Designing a nanobody against a fungal DUF4219 protein

How can a binder grip a surface where acidic and basic side chains crowd together on helices, next to loops with exposed backbone and a few greasy residues? That is the problem at this site on the DUF4219 domain-containing protein of Ophiocordyceps polyrhachis-furcata BCC 54312. Every structure and every change in binding described here is a prediction, not a measurement.

The target sequence is MGRDFEVSREKYSFAKLSGSGNYTHWALRMDSLLIREKLQGALGSIAHNKSEDALALIRLQLEDGPLTQIMHLRSAKEAWDKLKDLYNPGYAL

The binder, a 122-residue nanobody, starts as QVQLQESGGGLVQAGGSLRLSCAASGNLGKNNVMGWYRQAPGKEREFVASIRTDGRAYYADSVKGRFTISRDNAKNTVYLQMNSLKPEDTAVYYCAVEDPDDDDDSRTLQYWGQGTQVTVSS

The two are predicted to dock like this:
Amino acid sequence: MGRDFEVSREKYSFAKLSGSGNYTHWALRMDSLLIREKLQGALGSIAHNKSEDALALIRLQLEDGPLTQIMHLRSAKEAWDKLKDLYNPGYAL
Amino acid sequence: QVQLQESGGGLVQAGGSLRLSCAASGNLGKNNVMGWYRQAPGKEREFVASIRTDGRAYYADSVKGRFTISRDNAKNTVYLQMNSLKPEDTAVYYCAVEDPDDDDDSRTLQYWGQGTQVTVSS
């Protein structure tokens, strides 16, 4: 794998989701990454053709705590919705 | 236990329009998702569009700007307005409903219609 692959990883690196304290900014950056990778549509259906690719990217952006909470889920949509339920500070209302 | 009734498919010339409808009968949760998939001969079934109960819609890149999804929550009915149709849109279009299980967050029930043929002639 060449230098461009490693630079690409660093260019898209942002703080992993650690909890409610950084959820709002994390979600904006994660949504932007999914849009850039043409995977945002996977958040619209559990049967989306690219759900596995989107789920993999979401998982890579989670600290161990949030990862443990969604590691049993099989789709990007379910993981995305669960993370919002768990960590969005305004969602409980 | 949920049944889906599709309508609105048919034959249309390129550049034309069709409107698909799908009514769901039975009990759906408040956070269900209704949508459309399509399958052309020899290809895998692919996502077209979906819409949540709050109206948030998602589209495949290949249909964005040409197709519009909408829903009537009172009737549990989803619509797909397909404009500027191309021969590449020829497929069987399937209605789908996703109903998340309130008691088990790892389980979302899926329901599929029988499909309706859309054929776009050049």

Numbering runs sequentially along each chain, not by an antibody scheme. Swaps are always in the binder, and each mutant is built from and compared with the best design so far.

The binder's D105, in CDR3, forms a salt bridge with the target's K82. Is D105N predicted to be favourable for binding? It is strongly unfavourable, and the mutant cannot be placed reliably on the target. Asparagine keeps the shape but drops the charge, probably giving up the bridge with nothing to replace it.

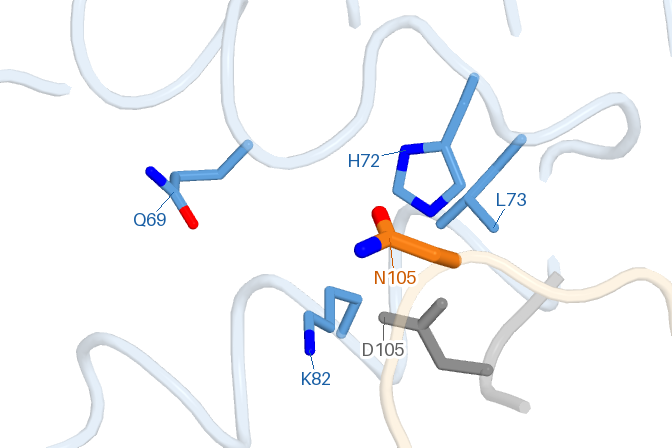
D105N is overlaid on the earlier pose near the target's L73 and K82, with the old side chain gray, the new one orange and target residues blue. Only one of the repeated predictions is pictured each time, with dashes for its possible hydrogen bonds; the text follows the consensus of the predictions, so the two can differ.

R107, also in CDR3, only grazes the target's E78. Is R107G a predicted gain, a loss or neutral? A large loss, with no dependable binding position. So faint a contact does not explain this, though glycine may loosen the loop.

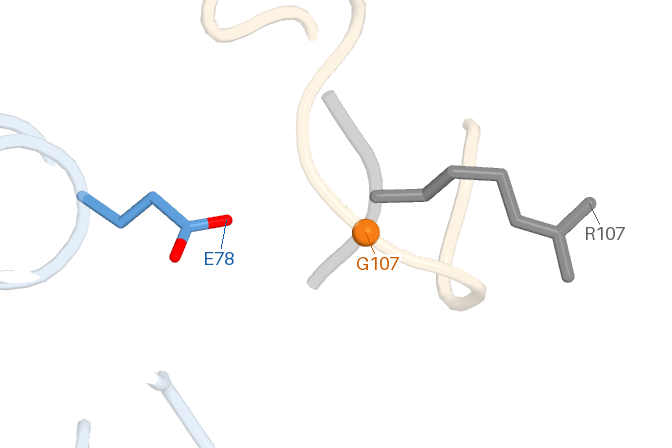
R107G is shown with the target's E78.

In CDR2, Y58 rests against the target's L43 and G44. Can a Y58Q mutant be expected to out-bind the best design so far? No, it falls far short, and its placement is uncertain. Glycine leaves backbone exposed, which a flat ring probably covers better than a flexible, polar side chain.

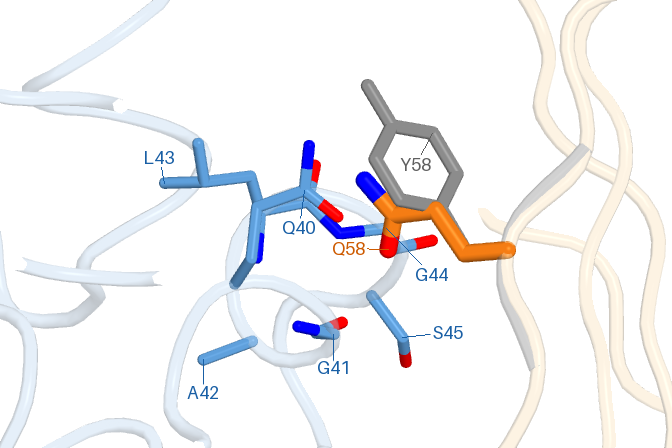
Y58Q is overlaid on the earlier pose beside the target's Q40, L43 and G44.

Y58L puts leucine in place of the same ring over the target's L43 and G44. Is it tolerated without loss of predicted affinity? No, much is lost, and no clear binding mode emerges. Greasiness alone seems insufficient, since branched leucine lacks a broad, flat face.

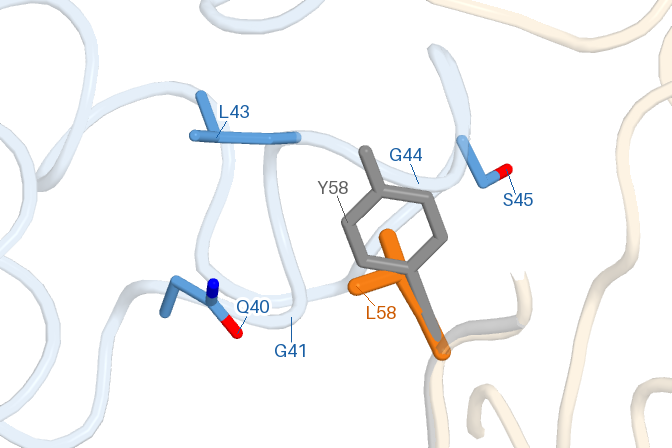
Y58L is overlaid on the earlier pose beside the target's G41, L43 and G44.

In CDR3, S106 brushes the target's H72, L73 and E78, while T108 leans on its I46 and hydrogen-bonds to E78. Do S106R and T108F together favour binding? The prediction is strongly unfavourable, with no settled complex. Both add bulk and one removes a bonding hydroxyl, but their effects cannot be separated.

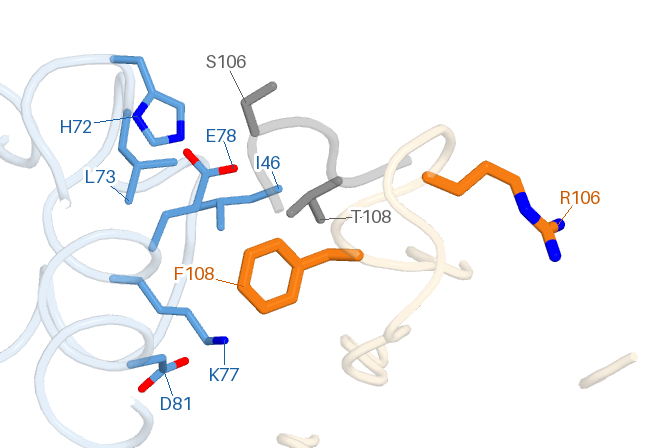
S106R and T108F are shown with the target's I46, H72, L73 and E78.

N31, in CDR1, has no consistent contact with the target, and D105 pairs with the target's K82. Do N31R and D105Y amount to a gain, a loss or no change? A large predicted gain, and this mutant becomes the best design so far.

R31 just reaches the target's D81. Y105 lies against its L73, D81, K82 and D85, and hydrogen-bonds to D85. A ring spread over these side chains plausibly outweighs the lost salt bridge, although the credit belongs to the pair of swaps.

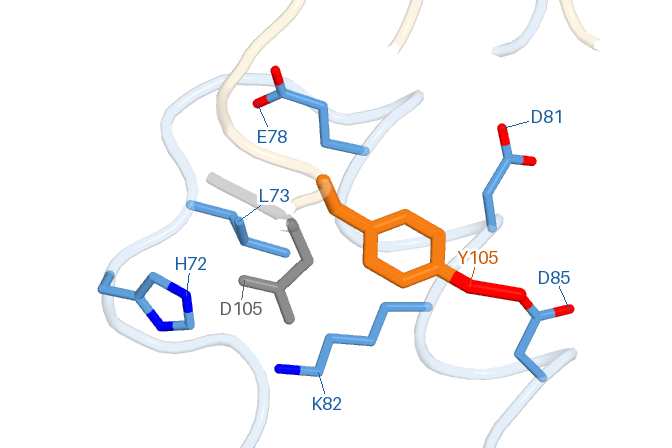
D105Y is shown with the target's L73, D81, K82 and D85.

Q110, in CDR3, sits against the target's I46. Can Q110Y out-bind the best design so far? No, it is predicted to fall far short. The tyrosine hardly meets I46. The binder's R31 and R56 gain contacts, but its framework residues Y37 and F47 lose packing against the target's S45, A47 and H48. The bulkier side chain may unseat the binder from that loop.

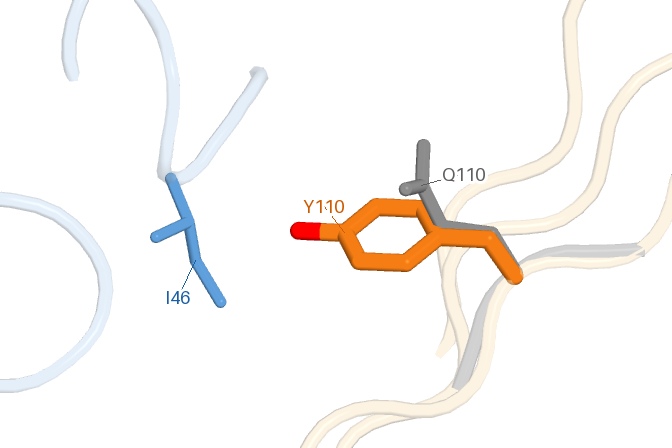
Q110Y is shown by the target's I46, with the old binder overlaid on the new pose.

S50, in CDR2, hydrogen-bonds to the backbone of the target's G44, and Y105 covers the target patch from L73 to D85. Are S50I and Y105E tolerated together? No, predicted affinity drops sharply and the arrangement becomes unreliable. Isoleucine cannot make serine's bond, and glutamate trades the ring for a negative charge near the target's acids. Either could be responsible.

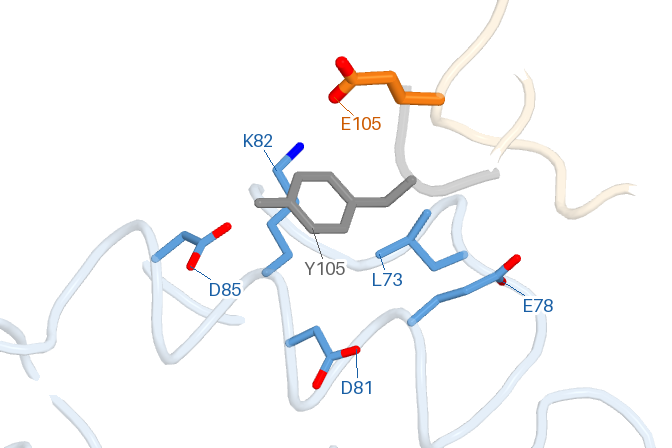
Y105E is overlaid on the earlier pose among the target's L73, D81, K82 and D85.

S50 bonds to the target's G44 backbone, while Y58 now lies across its G41, L43 and G44. Is combining S50A with Y58R favourable? It is computed to be very unfavourable, and no convincing complex forms. A hydroxyl and a ring both disappear from around the same glycine, so neither swap can be blamed alone.

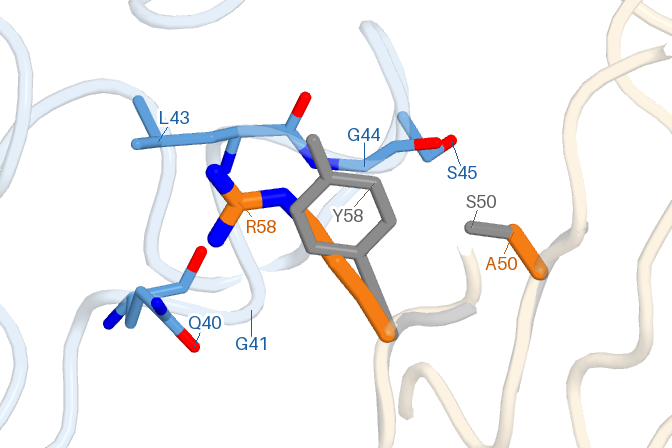
S50A and Y58R are overlaid on the earlier pose near the target's G41, L43 and G44.

R52, in CDR2, bonds to the backbone of the target's L43 and forms a salt bridge with its D81, despite the like charge of nearby K77. Y58 covers the target's G41, L43 and G44. Is R52I with Y58L a gain, a loss or neutral? A large predicted loss, with the binder's position left in doubt. Isoleucine can make neither polar link, but Y58L was already damaging alone, so the cost of R52I is unknown.

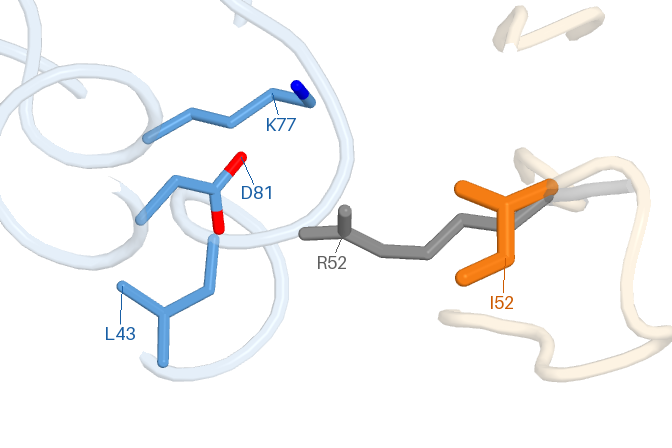
R52I is overlaid on the earlier pose with the target's L43, K77 and D81.

Y105 rests on the target's L73, D81, K82 and D85, with a hydrogen bond to D85. Can Y105R do better? No, its predicted binding is far weaker. Arginine forms a salt bridge with D85 but loses the broad packing. This single swap suggests that covering the patch is worth more than pairing with one of its charges.

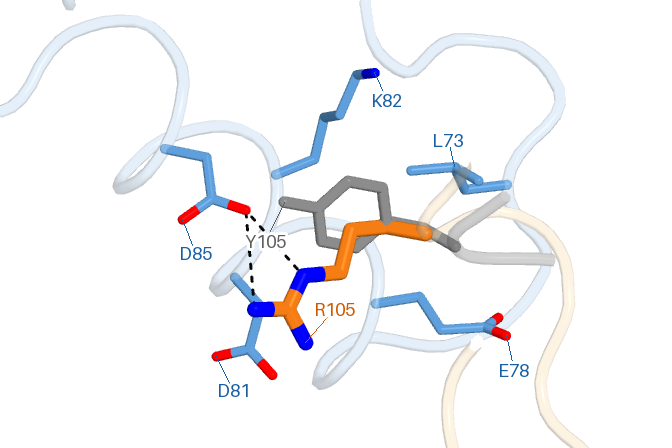
Y105R is shown with the target's L73, D81, K82 and D85.

V33, in CDR1, makes only glancing contact with the target's G44 and K77. Is V33S tolerated without loss of affinity? Yes, and predicted affinity even improves, so the swap is kept.

S33 hydrogen-bonds to the target's K77, and the binder's E98 gains a salt bridge to the same lysine. The framework's Y37 and F47 add packing on the target's S45 and G44, while a few other contacts lapse. A small hydroxyl probably suits the lysine's charged tip better than valine's methyl groups do.

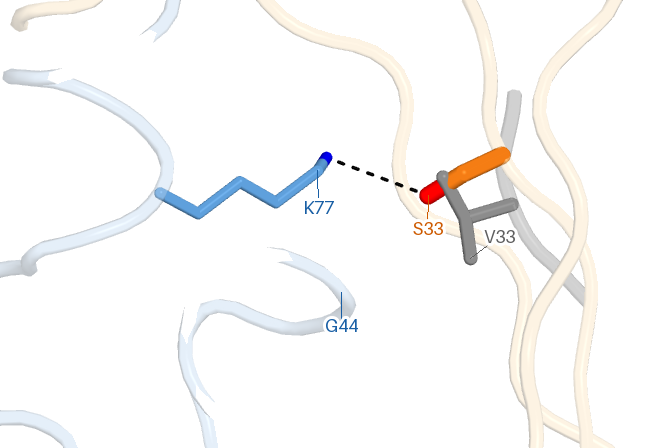
V33S is shown with the target's G44 and K77.

E98, in CDR3, nestles against the target's S45 and I46, hydrogen-bonds to S45 and the I46 backbone, and pairs with K77. Y105 still spans the target's L73 to D85 patch. Are E98W and Y105S jointly favourable? They are strongly unfavourable in the prediction, which finds no trustworthy fit. A polar network and an aromatic contact are removed at once, and either loss might suffice.

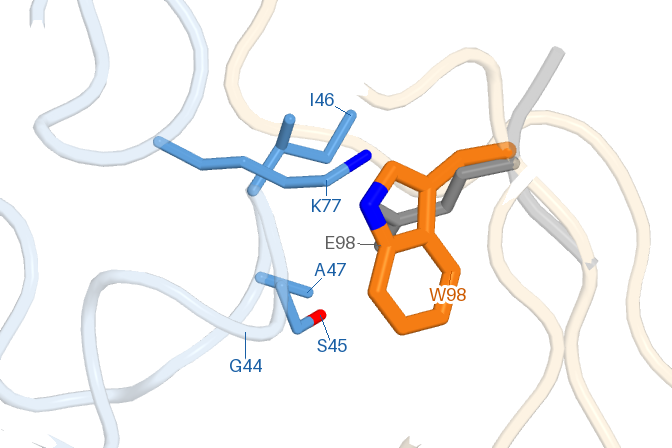
E98W is overlaid on the earlier pose near the target's S45, I46 and K77.

Y58 now touches the target's Q40, L43 and G44, whereas D104 in CDR3 has no lasting contact. Does Y58Q with D104G give a gain, a loss or no change? A large predicted loss, without a well-defined complex. This matches the earlier result for Y58Q alone and says little about D104G.

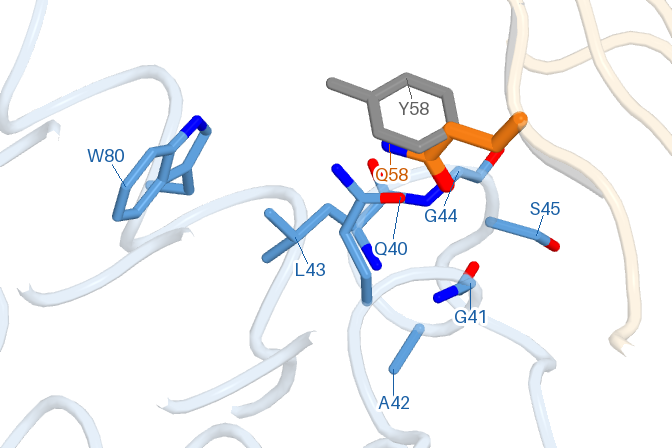
Y58Q is overlaid on the earlier pose beside the target's Q40, L43 and G44.

Y58F removes the hydroxyl from that same side chain on the target's Q40, L43 and G44. Can it out-bind the best design so far? Yes, it is predicted to, and it is carried forward.

F58 keeps the same neighbours. The binder's R56 gains packing against the target's K84, while its D61 loses touch with the target's K38. The ring appears to be what matters. The contacts do not clearly explain the gain, though phenylalanine may be easier to bury without a hydroxyl to strip of water.

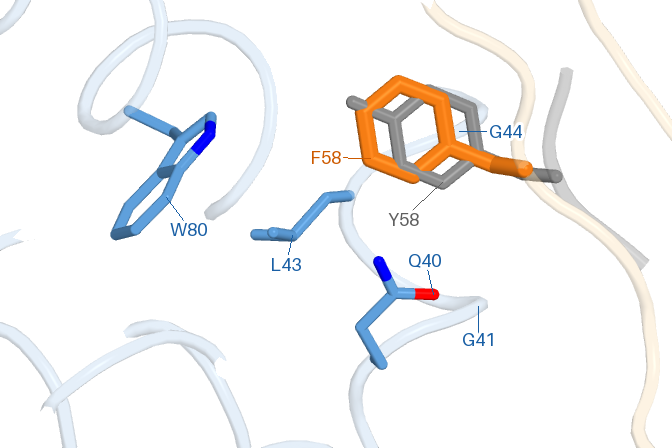
Y58F is shown with the target's Q40, L43, G44 and W80.

S33 bonds to the target's K77, and Y105 lies over its L73, E78, D81, K82 and D85, bonding to D85. Are S33G and Y105V tolerated together? No, much of the predicted affinity goes, and the binder finds no definite seat. Glycine has no hydroxyl and valine is probably too short to span the patch, but their shares are unresolved.

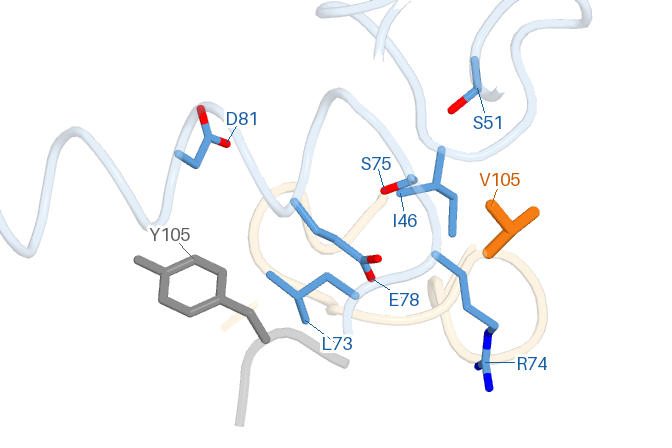
Y105V is overlaid on the earlier pose near the target's L73, E78 and D81.

Q110 still leans on the target's I46. Is Q110D favourable for predicted binding? It is strongly unfavourable. Aspartate keeps no steady hold on the target, and the binder's S33 loses its bond to the target's K77. The binder's R56 also trades its bridge with the target's D81 for one with D31. A short, charged side chain seems a poor partner for isoleucine.

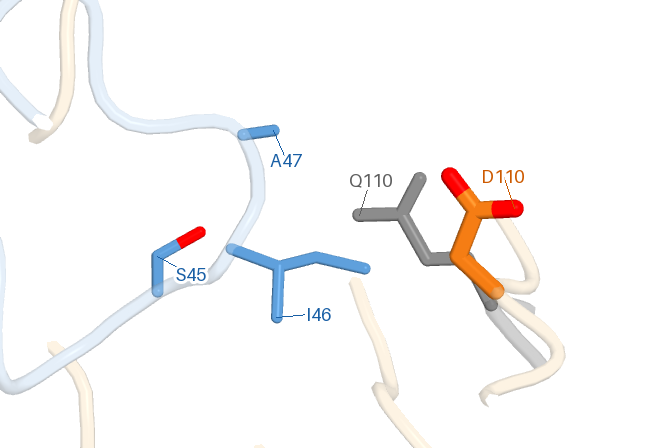
Q110D is shown with the target's S45, I46 and A47.

F58 covers the target's Q40, L43 and G44, while T108 touches its I46 and bonds to E78. Is F58L with T108M a gain, a loss or neutral? A large predicted loss, with no reliable placement. Methionine lacks threonine's hydroxyl, but leucine at 58 has already proved costly alone and could account for the result.

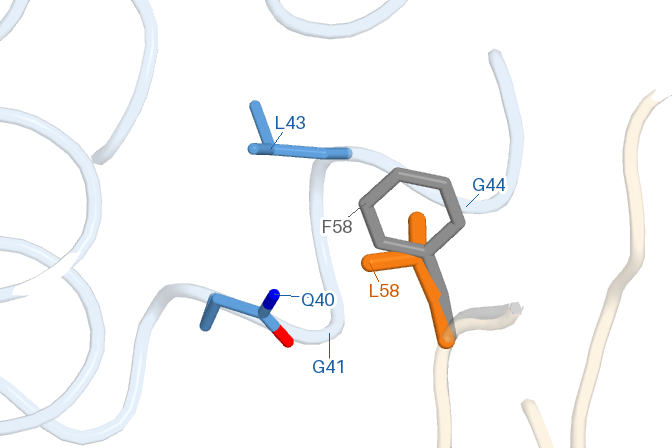
F58L is overlaid on the earlier pose beside the target's Q40, L43 and G44.

Y59, in CDR2, skims the target's G41, and S106 lightly meets its H72, L73, R74 and E78. Can a mutant with Y59K and S106T out-bind the best design so far? No, it is predicted to fall far short. The binder sits differently, with K59 making no steady contact and T106 just reaching the target's K38. The faint original contacts do not explain the shift.

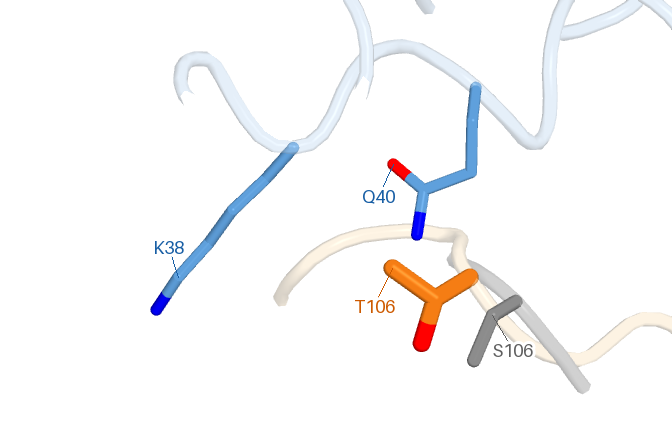
S106T is shown near the target's K38 and Q40, with the old binder overlaid on the new pose.

The best design overall carries N31R, V33S, Y58F and D105Y. It is predicted to bind far better than the starting nanobody, and its interface is modelled with confidence.

Its sequence is QVQLQESGGGLVQAGGSLRLSCAASGNLGKRNSMGWYRQAPGKEREFVASIRTDGRAFYADSVKGRFTISRDNAKNTVYLQMNSLKPEDTAVYYCAVEDPDDDDYSRTLQYWGQGTQVTVSS

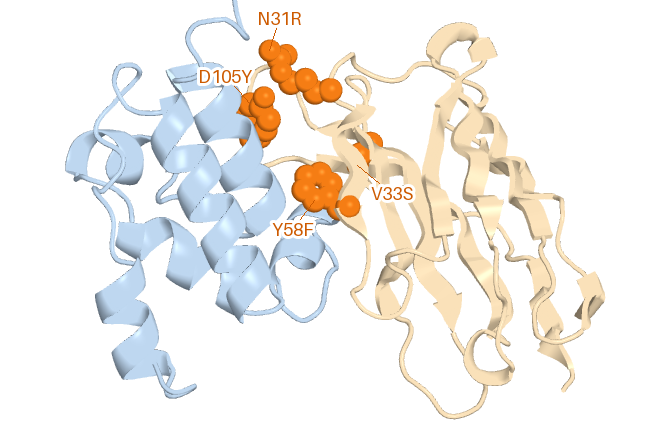
The final complex shows the target in pale blue, the binder in pale orange and the side chains changed from the start as orange spheres.

What does this target want from a binder? The predictions favour an aromatic ring in each of two places. Phenylalanine at binder position 58 covers the target's Q40, L43 and G44, and tyrosine at 105 spans its L73 and the charged helix face while bonding to D85. They also favour serine at 33, which joins the binder's E98 in holding the target's K77, and glutamine at 110 against the target's I46.

Other contacts are present in the model but never tested singly. The binder's S50, R52 and E98 bond to the backbone of the target's L43 to I46 stretch, its Y37 and F47 press against the region around the target's S45, and its T108 bonds to the target's E78. The binder's R31 pairs with the target's D85, its R52 and R56 with D81, and its D54 with K84.

The predictions argue against leucine or glutamine at 58, asparagine or arginine at 105, tyrosine or aspartate at 110, and glycine at 107. Even on this highly charged site, they favour keeping broad ring contacts over trading one for a salt bridge.